Designing a minibinder against bacterial ribonuclease P protein

A phenylalanine stands out from one helix of the target, the protein component of bacterial ribonuclease P. Beside it lie several strands, and around it a rim rich in lysine and arginine. Nothing here has been tested at the bench: the structures and all effects on binding are computed.

Target sequence: MSQRNTFPKKLRLHNTRAIREVFEHGVYQSLGPIGVKYKMAEAKSSRFSISVKKKVGNAPCRNQIKRFIREAVRQERMYLNHAFDICFFVTNPPKYKLESAKVRHQVRRLFNDLNLEPIK

Starting binder, 91 residues: NFEDFEVEGNMSVRELRRMLRQAKRRLRRYERRGKDPDLIALIRFMIRYIREAIALRESGDEEADEEFAEYLINFEAAEAYLDDQADADDD

Predicted complex (target, then binder):
Amino acid sequence: MSQRNTFPKKLRLHNTRAIREVFEHGVYQSLGPIGVKYKMAEAKSSRFSISVKKKVGNAPCRNQIKRFIREAVRQERMYLNHAFDICFFVTNPPKYKLESAKVRHQVRRLFNDLNLEPIK
Amino acid sequence: NFEDFEVEGNMSVRELRRMLRQAKRRLRRYERRGKDPDLIALIRFMIRYIREAIALRESGDEEADEEFAEYLINFEAAEAYLDDQADADDD
């Protein structure tokens, strides 16, 4: 609960080392203003991390962006056929207003792509 | 794509060195506060990649543009993660 807008514990990446592995060895993809790095997980279920740099906006703004991404993941993760460790990040202010429906659409497209392509 | 996530590809060596100094200050602060060793290792990861980005920019190697972007993406992703951790930080 300390993060207020975080995933349930079983859906979170467990530690910083696992996140670094995704950053260093994962595949990069963009979802408009949202950057993503991901890799095949050894765990039985997918785990997620969402991070927003301070320069993107004030705390309410950053929390809203995290909420949009978290809700999209919550609604779309049942469509993932394999377990992935996935890190979402926003590092620059989006050039347009993010909308929940558009973020959900982008996340769905990402997950569909993950289902079809091998991860190196 | 006009909406793609962006890393500034024309970032100057001066700006990269500023980023390096900021990462080093964060490292010293985290070490002083006794932060999680994995967070400290992540900051060292950031410092390594920004140093490599600086080296590529100074070399002028045009074939390294993708490598440069990858190093910067890794730095930026890690910085976003650290910012998120700092929001939860209660000194």
């Amino acid at each position: 609960m300390s993060q207020r807008n975080t995933f349930p514990k079983k859906l979170r990446l467990h530690n910083t080392r696992a996140i670094r592995e995704v950053f260093e060895h994962g595949v990069y993809q963009s979802l408009g203003p949202i950057g993503v790095k991901y890799k095949m997980a050894e765990a039985k279920s997918s785990r997620f991390s969402i991070s927003v740099k301070k320069k993107v906006g004030n705390a309410p703004c950053r929390n809203q962006i995290k909420r949009f991404i978290r809700e999209a993941v919550r609604q779309e993760r049942m469509y993932l056929n394999h377990a992935f460790d996935i890190c979402f990040f926003v590092t620059n202010p989006p050039k347009y207003k993010l909308e929940s429906a558009k973020v959900r659409h982008q996340v769905r497209r990402l997950f569909n792509d993950l289902n079809l392509e091998p991860i190196k | 794509n006009f909406e793609d996530f962006e890393v500034e590809g024309n970032m100057s060596v001066r700006e990269l060195r500023r980023m390096l100094r900021q990462a080093k200050r964060r490292l010293r602060r985290y070490e002083r506060r006794g932060k999680d060793p994995d967070l400290i290792a992540l900051i060292r990861f950031m410092i390594r990649y920004i140093r490599e980005a600086i080296a590529l920019r100074e070399s002028g190697d045009e074939e390294a543009d993708e490598e440069f972007a990858e190093y910067l993406i890794n730095f930026e992703a890690a910085e976003a993660y650290l910012d998120d951790q700092a929001d939860a930080d209660d000194d």

That phenylalanine is the target's F23, and the binder's F45, A77, A78 and Y81 gather around it. The binder's third helix follows the target helix from T16 to E24, while its fourth crosses the strands toward K53. Every swap is made in the binder and judged against the current lead, which at first is the starting design.

Is a variant with A77→N, A78→I and Q85→K worth synthesizing for tighter binding? No, it is predicted to bind far worse. Both alanines sit in the fourth helix against the target's F23, with A77 also meeting F89. Their replacements keep those partners, but a polar amide and a branched chain may fit poorly where methyl groups sufficed. The binder's K85 only grazes the target's H14, and its F5 loses part of its hold on the target.

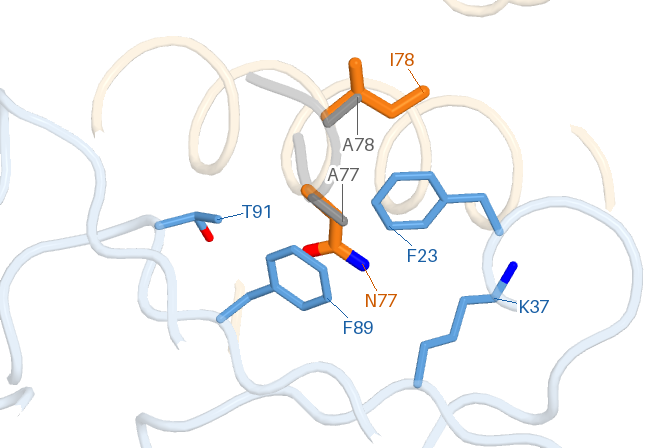
A77→N and A78→I beside the target's F23 and F89, with old side chains in gray, new ones in orange and target residues in blue. These views use one predicted model apiece and draw its polar contacts as dashes; the description keeps to bonds found in a majority of the models.

Would ordering L16→V, A78→I and D90→N give a better binder? No, a worse one, by prediction. Only position 78 touches the target, still at F23. Elsewhere the binder's E76 gains a salt bridge to the target's K55, but its R48 loses one to E24 and its Y81 loses a hydrogen bond to T16. Extra bulk at 78 may disturb the fit, though the other swaps could contribute.

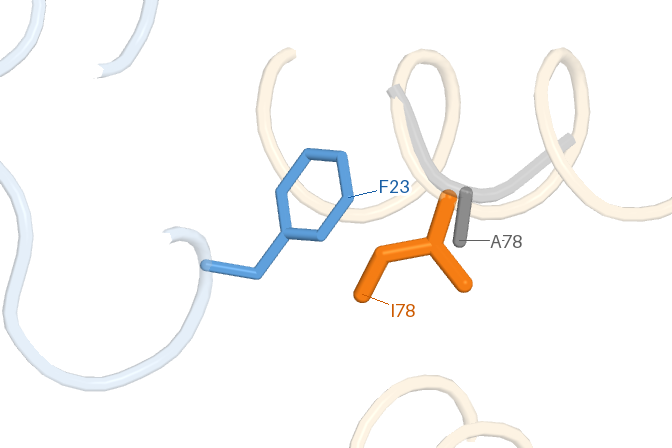
A78→I beside the target's F23.

Would E3→Q, D4→Q and F5→M be a step backward? No, the prediction is a step forward, and this becomes the current lead. In the binder's first helix, F5 lay against target residues including Y28, I34 and F89, with a backbone hydrogen bond to G32. M5 makes no lasting contact, nor does Q3, and Q4 just brushes the target's Y28 and S30. These contacts do not explain the gain, but they suggest that the F5 patch is dispensable.

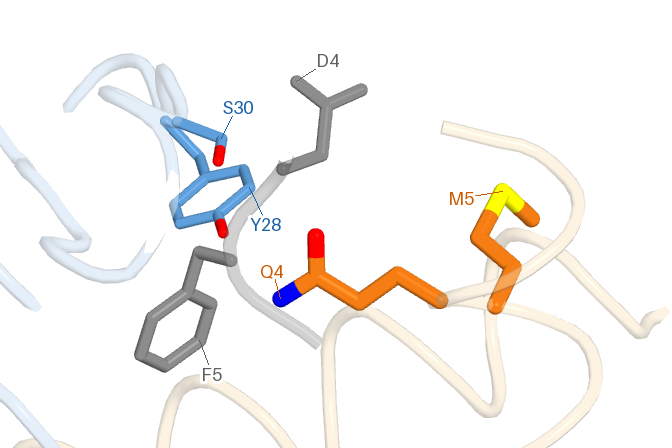
F5→M and D4→Q near the target's Y28 and S30, with the old binder laid onto the new pose.

With those swaps carried forward, is it worth making N1→M, A80→L and Q85→K? No, predicted binding is much weaker. The binder's A80 rests against the target's S51 and K53, and leucine reaches V52 as well. However, the binder shifts, pulling its L42 off the target's T16 and its F45 off R20. M1 stays clear of the target and K85 hardly meets it, so crowding at 80 is a plausible cause.

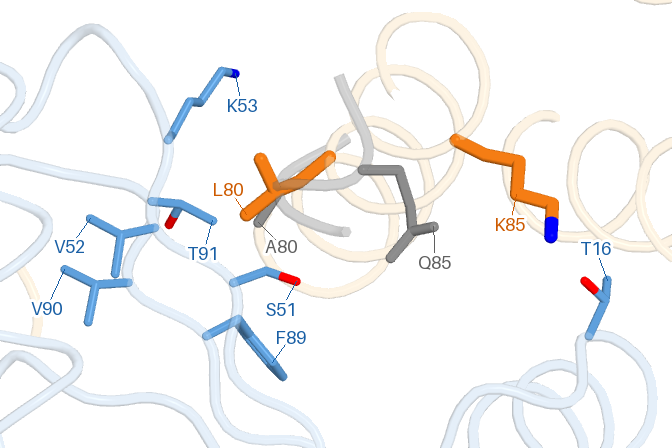
A80→L and Q85→K with the target's T16, S51, V52 and K53.

Would ordering F2→G, A80→L and Y81→I improve on the current lead? No, the expected result is a worse binder. Position 2 has no steady partner before or after, and L80 again accompanies a shift in the binder's position. Isoleucine at 81 still meets the target's I19 and F23, but it has no hydroxyl to replace the tyrosine's hydrogen bond to T16.

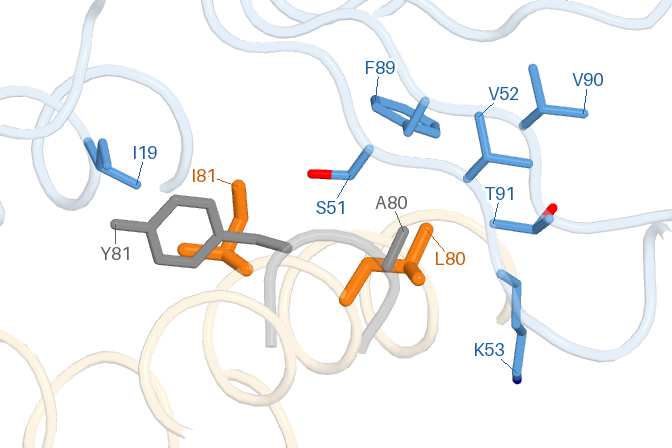
Y81→I and A80→L with the target's I19, S51, V52 and K53.

Would I73→V, A80→L and D84→E set the design back? Yes, modelled binding worsens. The smaller V73 keeps the target's Y28 and F89 as neighbors. E84 gains a hydrogen bond to the target's S51 but gives up the aspartate's salt bridge to K66. With L80 present the binder moves once more, and its E76 loses a salt bridge to the target's K53.

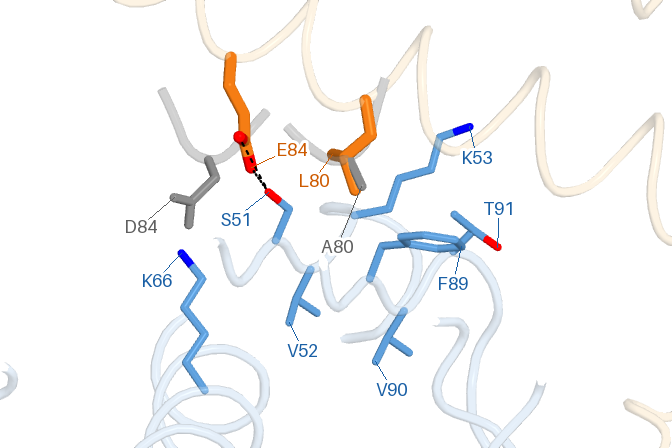
A80→L and D84→E with the target's S51, V52, K53 and K66.

Does a variant with D38→E, I73→P and Y81→R merit synthesis? No, it is predicted to be far worse. It cannot be placed reliably on the target, so any explanation is tentative. Proline at 73 probably disrupts the fourth helix, and arginine at 81 would bring charge to the target's hydrophobic I19 and F23. The swap at 38 also lengthens the acid that paired with the target's R17.

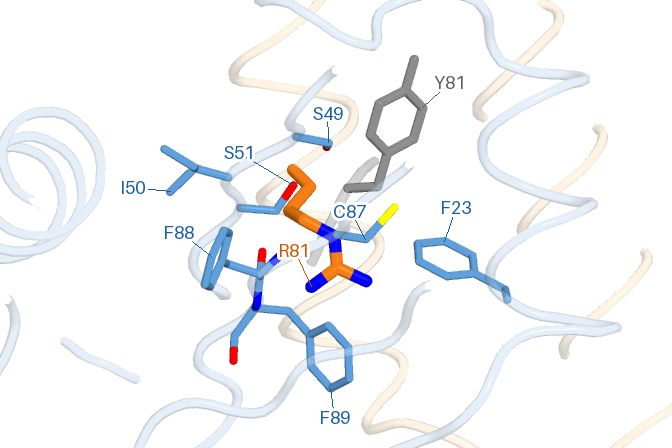
Y81→R near the target's F23, S51 and F89, with the variant laid onto the earlier pose.

Would A77→Q, A80→V and Y81→F deliver a better binder? No, a much poorer one is predicted. Q77 trades the target's F23 for Y28, V80 adds contact with V52, and F81 loses the hydrogen bond to T16. The binder shifts, and its L42 leaves the target's T16 and R20. Enlarging both alanines may keep the fourth helix from settling close, although the missing hydroxyl could matter too.

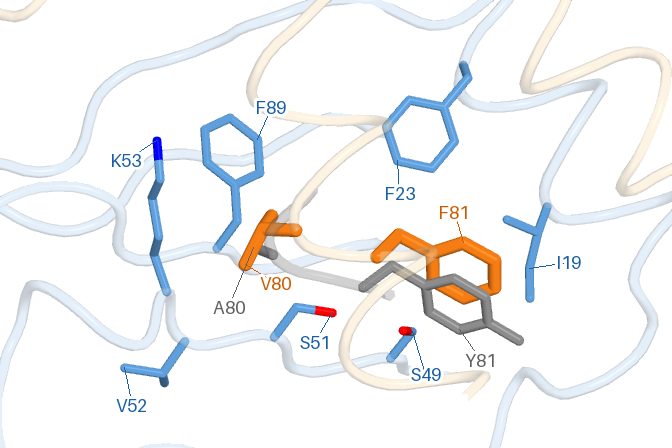
Y81→F and A80→V with the target's I19, F23, S51 and K53.

Would V7→I, E76→I and Q85→K be a backward move? No, predicted binding improves, and all three swaps enter the current lead. I7 and K85 have no steady target contact. At 76, isoleucine gives up the salt bridge to the target's K53 but stays against T91, whose methyl group may suit a hydrophobic neighbor. The binder's Y49 also gains a hydrogen bond to the target's E24, and its I73 exchanges F89 for K37. No single swap can take the credit, but K85, also present in two failed rounds, is evidently tolerable here.

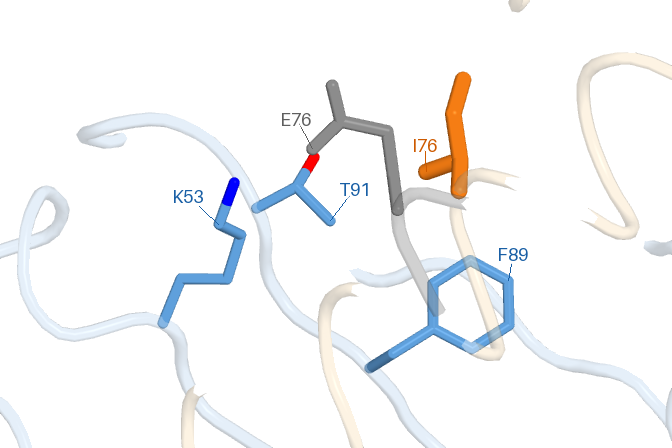
E76→I with the target's K53, F89 and T91.

Is it worth synthesizing F2→G, F45→V and A77→N on this new background? No, binding is expected to fall sharply. In the current lead, the binder's F2 lies against the target's Q29 and S30, and glycine forfeits that contact. The ring of F45 spans the target's R20, F23 and E24, whereas valine reaches only E24. N77 again puts a polar group against the target's F23 and F89, and the binder shifts. Each change could plausibly hurt.

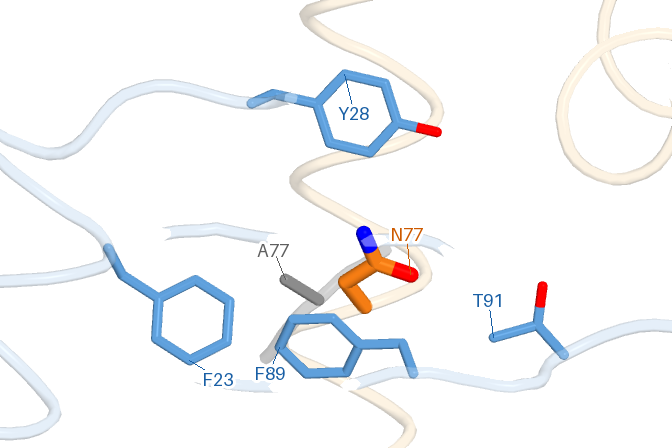
A77→N with the target's F23, Y28, F89 and T91.

Would ordering F2→G, E15→D and D84→E give a stronger binder? No, a far weaker one in the prediction. Position 15 is away from the target, and this time E84 keeps the aspartate's contacts, including the salt bridge to the target's K66. G2 loses the target's Q29 and S30, the binder moves, and its Y49 parts from E24. The missing ring may be responsible, though a longer acid could also keep its partners by displacing the helix.

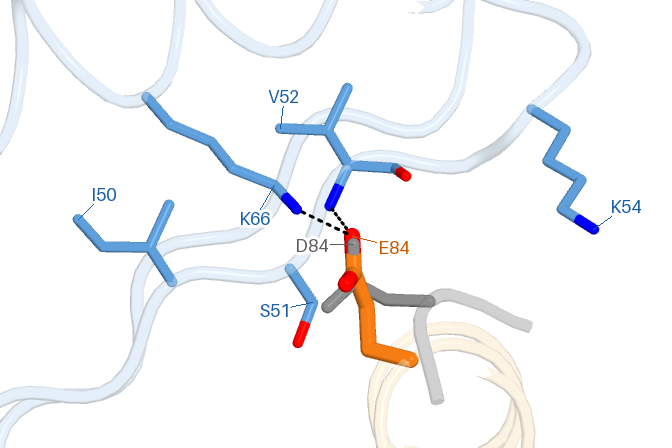
D84→E with the target's S51, V52 and K66.

Would D36→E, A77→N and A80→L be a step backward? Yes, a large one by prediction. No trustworthy arrangement of the complex emerges. D36 is a loop residue without a steady partner, so suspicion falls on the alanines, which face the target's F23, F89 and K53. Both replacements have appeared in earlier setbacks, consistent with little spare room beneath the fourth helix.

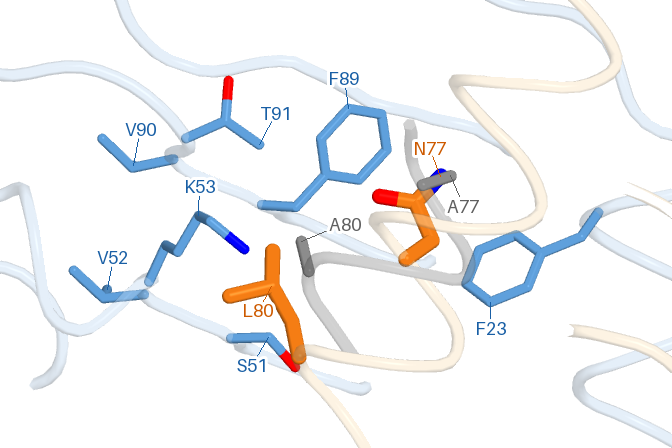
A80→L and A77→N near the target's F23, K53 and F89.

Is a variant with G9→A, A53→G and A78→I worth making? No, it is expected to bind far worse. I78 stays against the target's F23, but the binder's F45 loses both F23 and R20, as though the larger side chain had edged it out. The binder's positions 9 and 53 do not touch the target, although glycine at 53 could loosen the third helix.

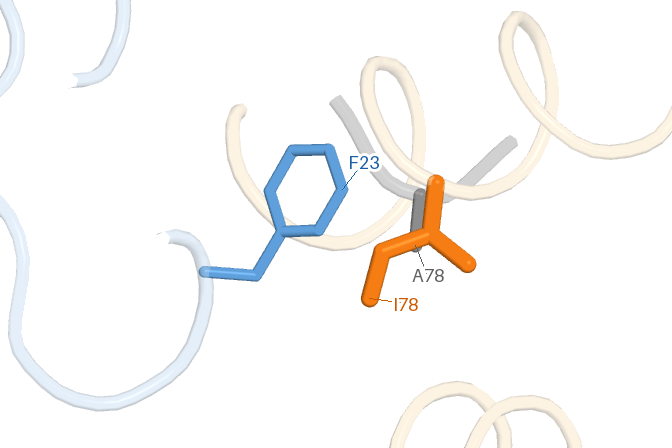
A78→I against the target's F23.

Would A80→E, Y81→T and D83→E yield a better binder? No, the modelled result is much worse. The variant's placement is too uncertain to read new contacts from. Threonine is probably too short to stand in for Y81 at the target's T16, I19 and F23, and glutamate adds bulk and charge at 80. Lengthening D83 may also upset its hydrogen bond to the backbone of the target's K54.

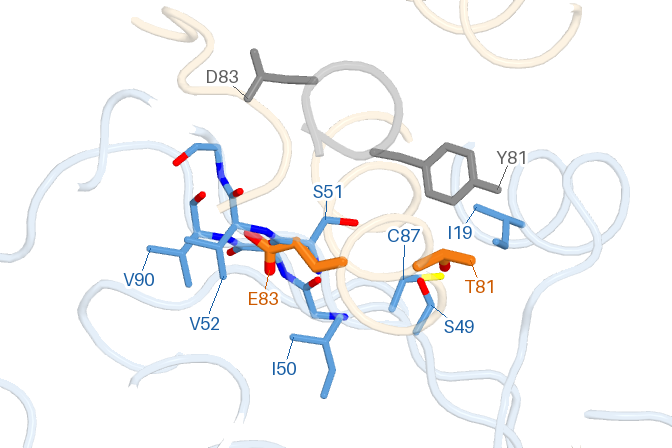
Y81→T and D83→E near the target's I19, S51 and K53, with the variant laid onto the earlier pose.

Would F2→A, A41→G and F45→M lose ground? Yes, predicted binding drops a long way. A2 loses the target's Q29 and S30, while position 41 only skims R20 with either residue. M45 keeps the target's F23 and E24 but misses R20, suggesting that a flexible chain covers this surface less well than a flat ring. The binder's Y49 also loses its hydrogen bond to E24.

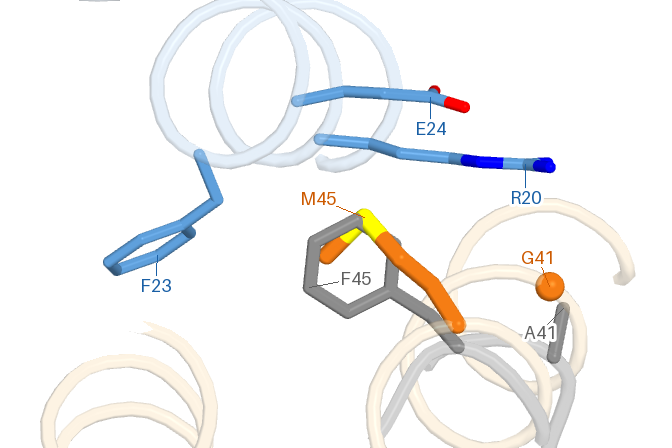
F45→M and A41→G with the target's R20, F23 and E24.

Is synthesis justified for Q3→F, L42→S and E79→Y? No, the variant is expected to bind far worse. Its position on the target is unresolved, so only the old contacts offer clues. The binder's L42 covered the target's T16 and R20, which a small polar serine is unlikely to do. Tyrosine cannot replace the salt bridge from E79 to the target's K53. Q3 had only a glancing contact with the target's Y28.

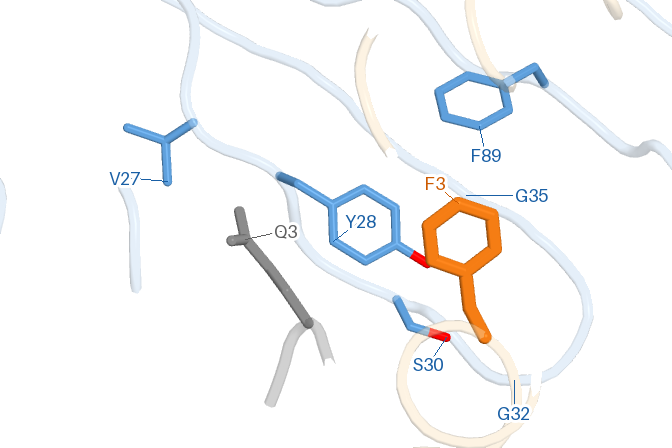
Q3→F near the target's Y28, S30 and F89, with the variant laid onto the earlier pose.

Would ordering E6→L, D83→W and D84→I give a better binder? No, a much worse one is predicted. Again there is no dependable picture of the complex. E6 had no steady partner, but the two aspartates made hydrogen bonds to the target's backbone at K54 and V52, and D84 paired with K66. Bulky hydrophobic side chains seem poorly suited to this polar, positively charged edge.

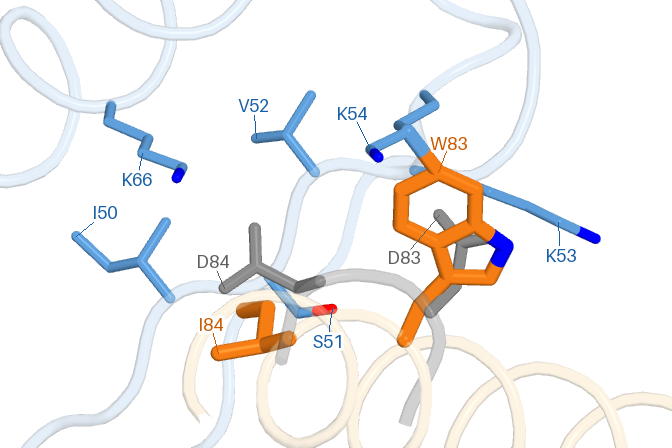
D84→I and D83→W near the target's V52, K53, K54 and K66.

Would F45→I, A80→L and D84→E be a setback? Yes, computed binding worsens greatly. I45 keeps the target's R20 and E24 but loses F23. L80 spreads onto the target's S51 and V52, while E84 gains a hydrogen bond to S51 and loses the salt bridge to K66. The binder's L42 also comes away from T16 and R20. The added contacts apparently cannot make up for the disturbed fit.

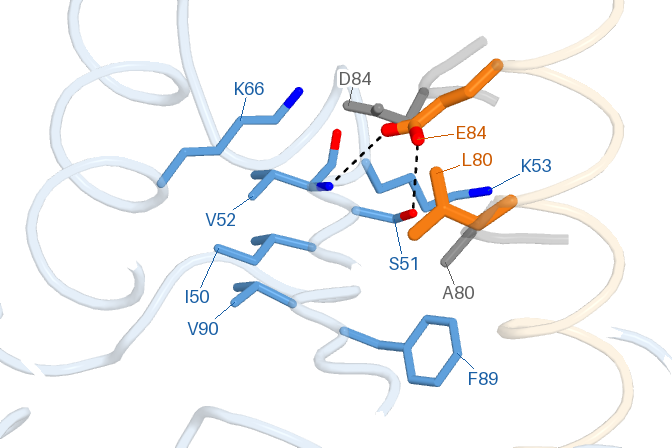
D84→E and A80→L with the target's S51, V52, K53 and K66.

Is a variant with E6→F, A41→E and A78→V worth synthesizing? No, it is predicted to bind worse. F6 finds the target's N92, E41 settles against R20, and V78 still meets F23. Yet the binder's F45 loses R20, its L42 loses T16 and its Y49 loses the hydrogen bond to E24. Larger residues at 41 and 78 may be displacing better contacts along the third helix.

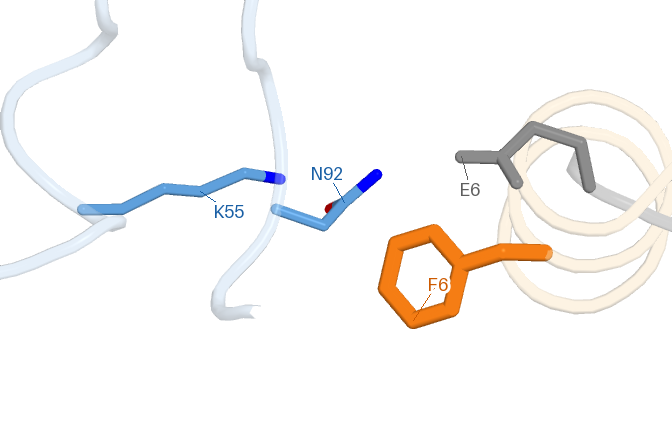
E6→F near the target's K55 and N92, with the old binder laid onto the new pose.

The best design overall is therefore the current lead, carrying E3→Q, D4→Q, F5→M, V7→I, E76→I and Q85→K. It is predicted to bind better than the starting design, and its modelled interface is confident.

Final sequence: NFQQMEIEGNMSVRELRRMLRQAKRRLRRYERRGKDPDLIALIRFMIRYIREAIALRESGDEEADEEFAEYLINFIAAEAYLDDKADADDD

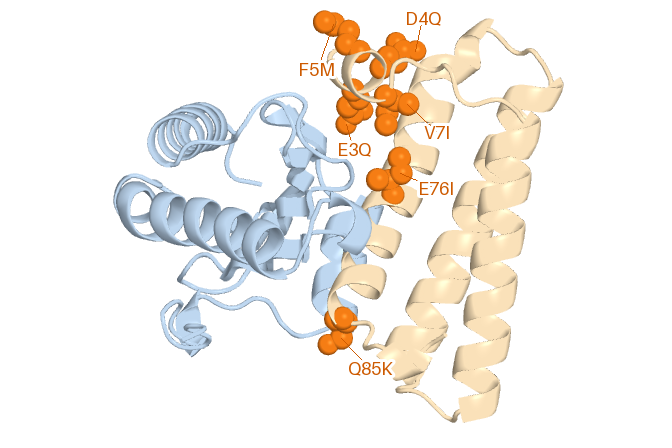
The final complex, with the target in pale blue, the binder in pale orange and side chains that differ from the start as orange spheres.

What does this target want from a binder? Because swaps always came in groups, the lessons for single positions are inferences. Around the target's F23, the predictions favor two aromatic rings: phenylalanine at binder position 45, spanning R20 to E24, and tyrosine at 81, covering I19 and hydrogen bonding to T16. They also favor alanine at 77, 78 and 80, where every variant with a larger residue fared worse, even when it added contacts.

Farther out, the favored design places hydrophobic L42 against the target's T16 and R20, I73 against Y28 and K37, I76 against T91, and F2 against Q29 and S30. Its acids meet the basic rim, with D38 at the target's R17, E79 at K53, D83 at the K54 backbone and D84 at K66, while its R48 and Y49 engage the target's E24. The predictions argue against enlarging the three alanines, replacing either central ring, trimming F2 or L42, putting proline in the fourth helix, and making the aspartates at 83 and 84 longer or hydrophobic.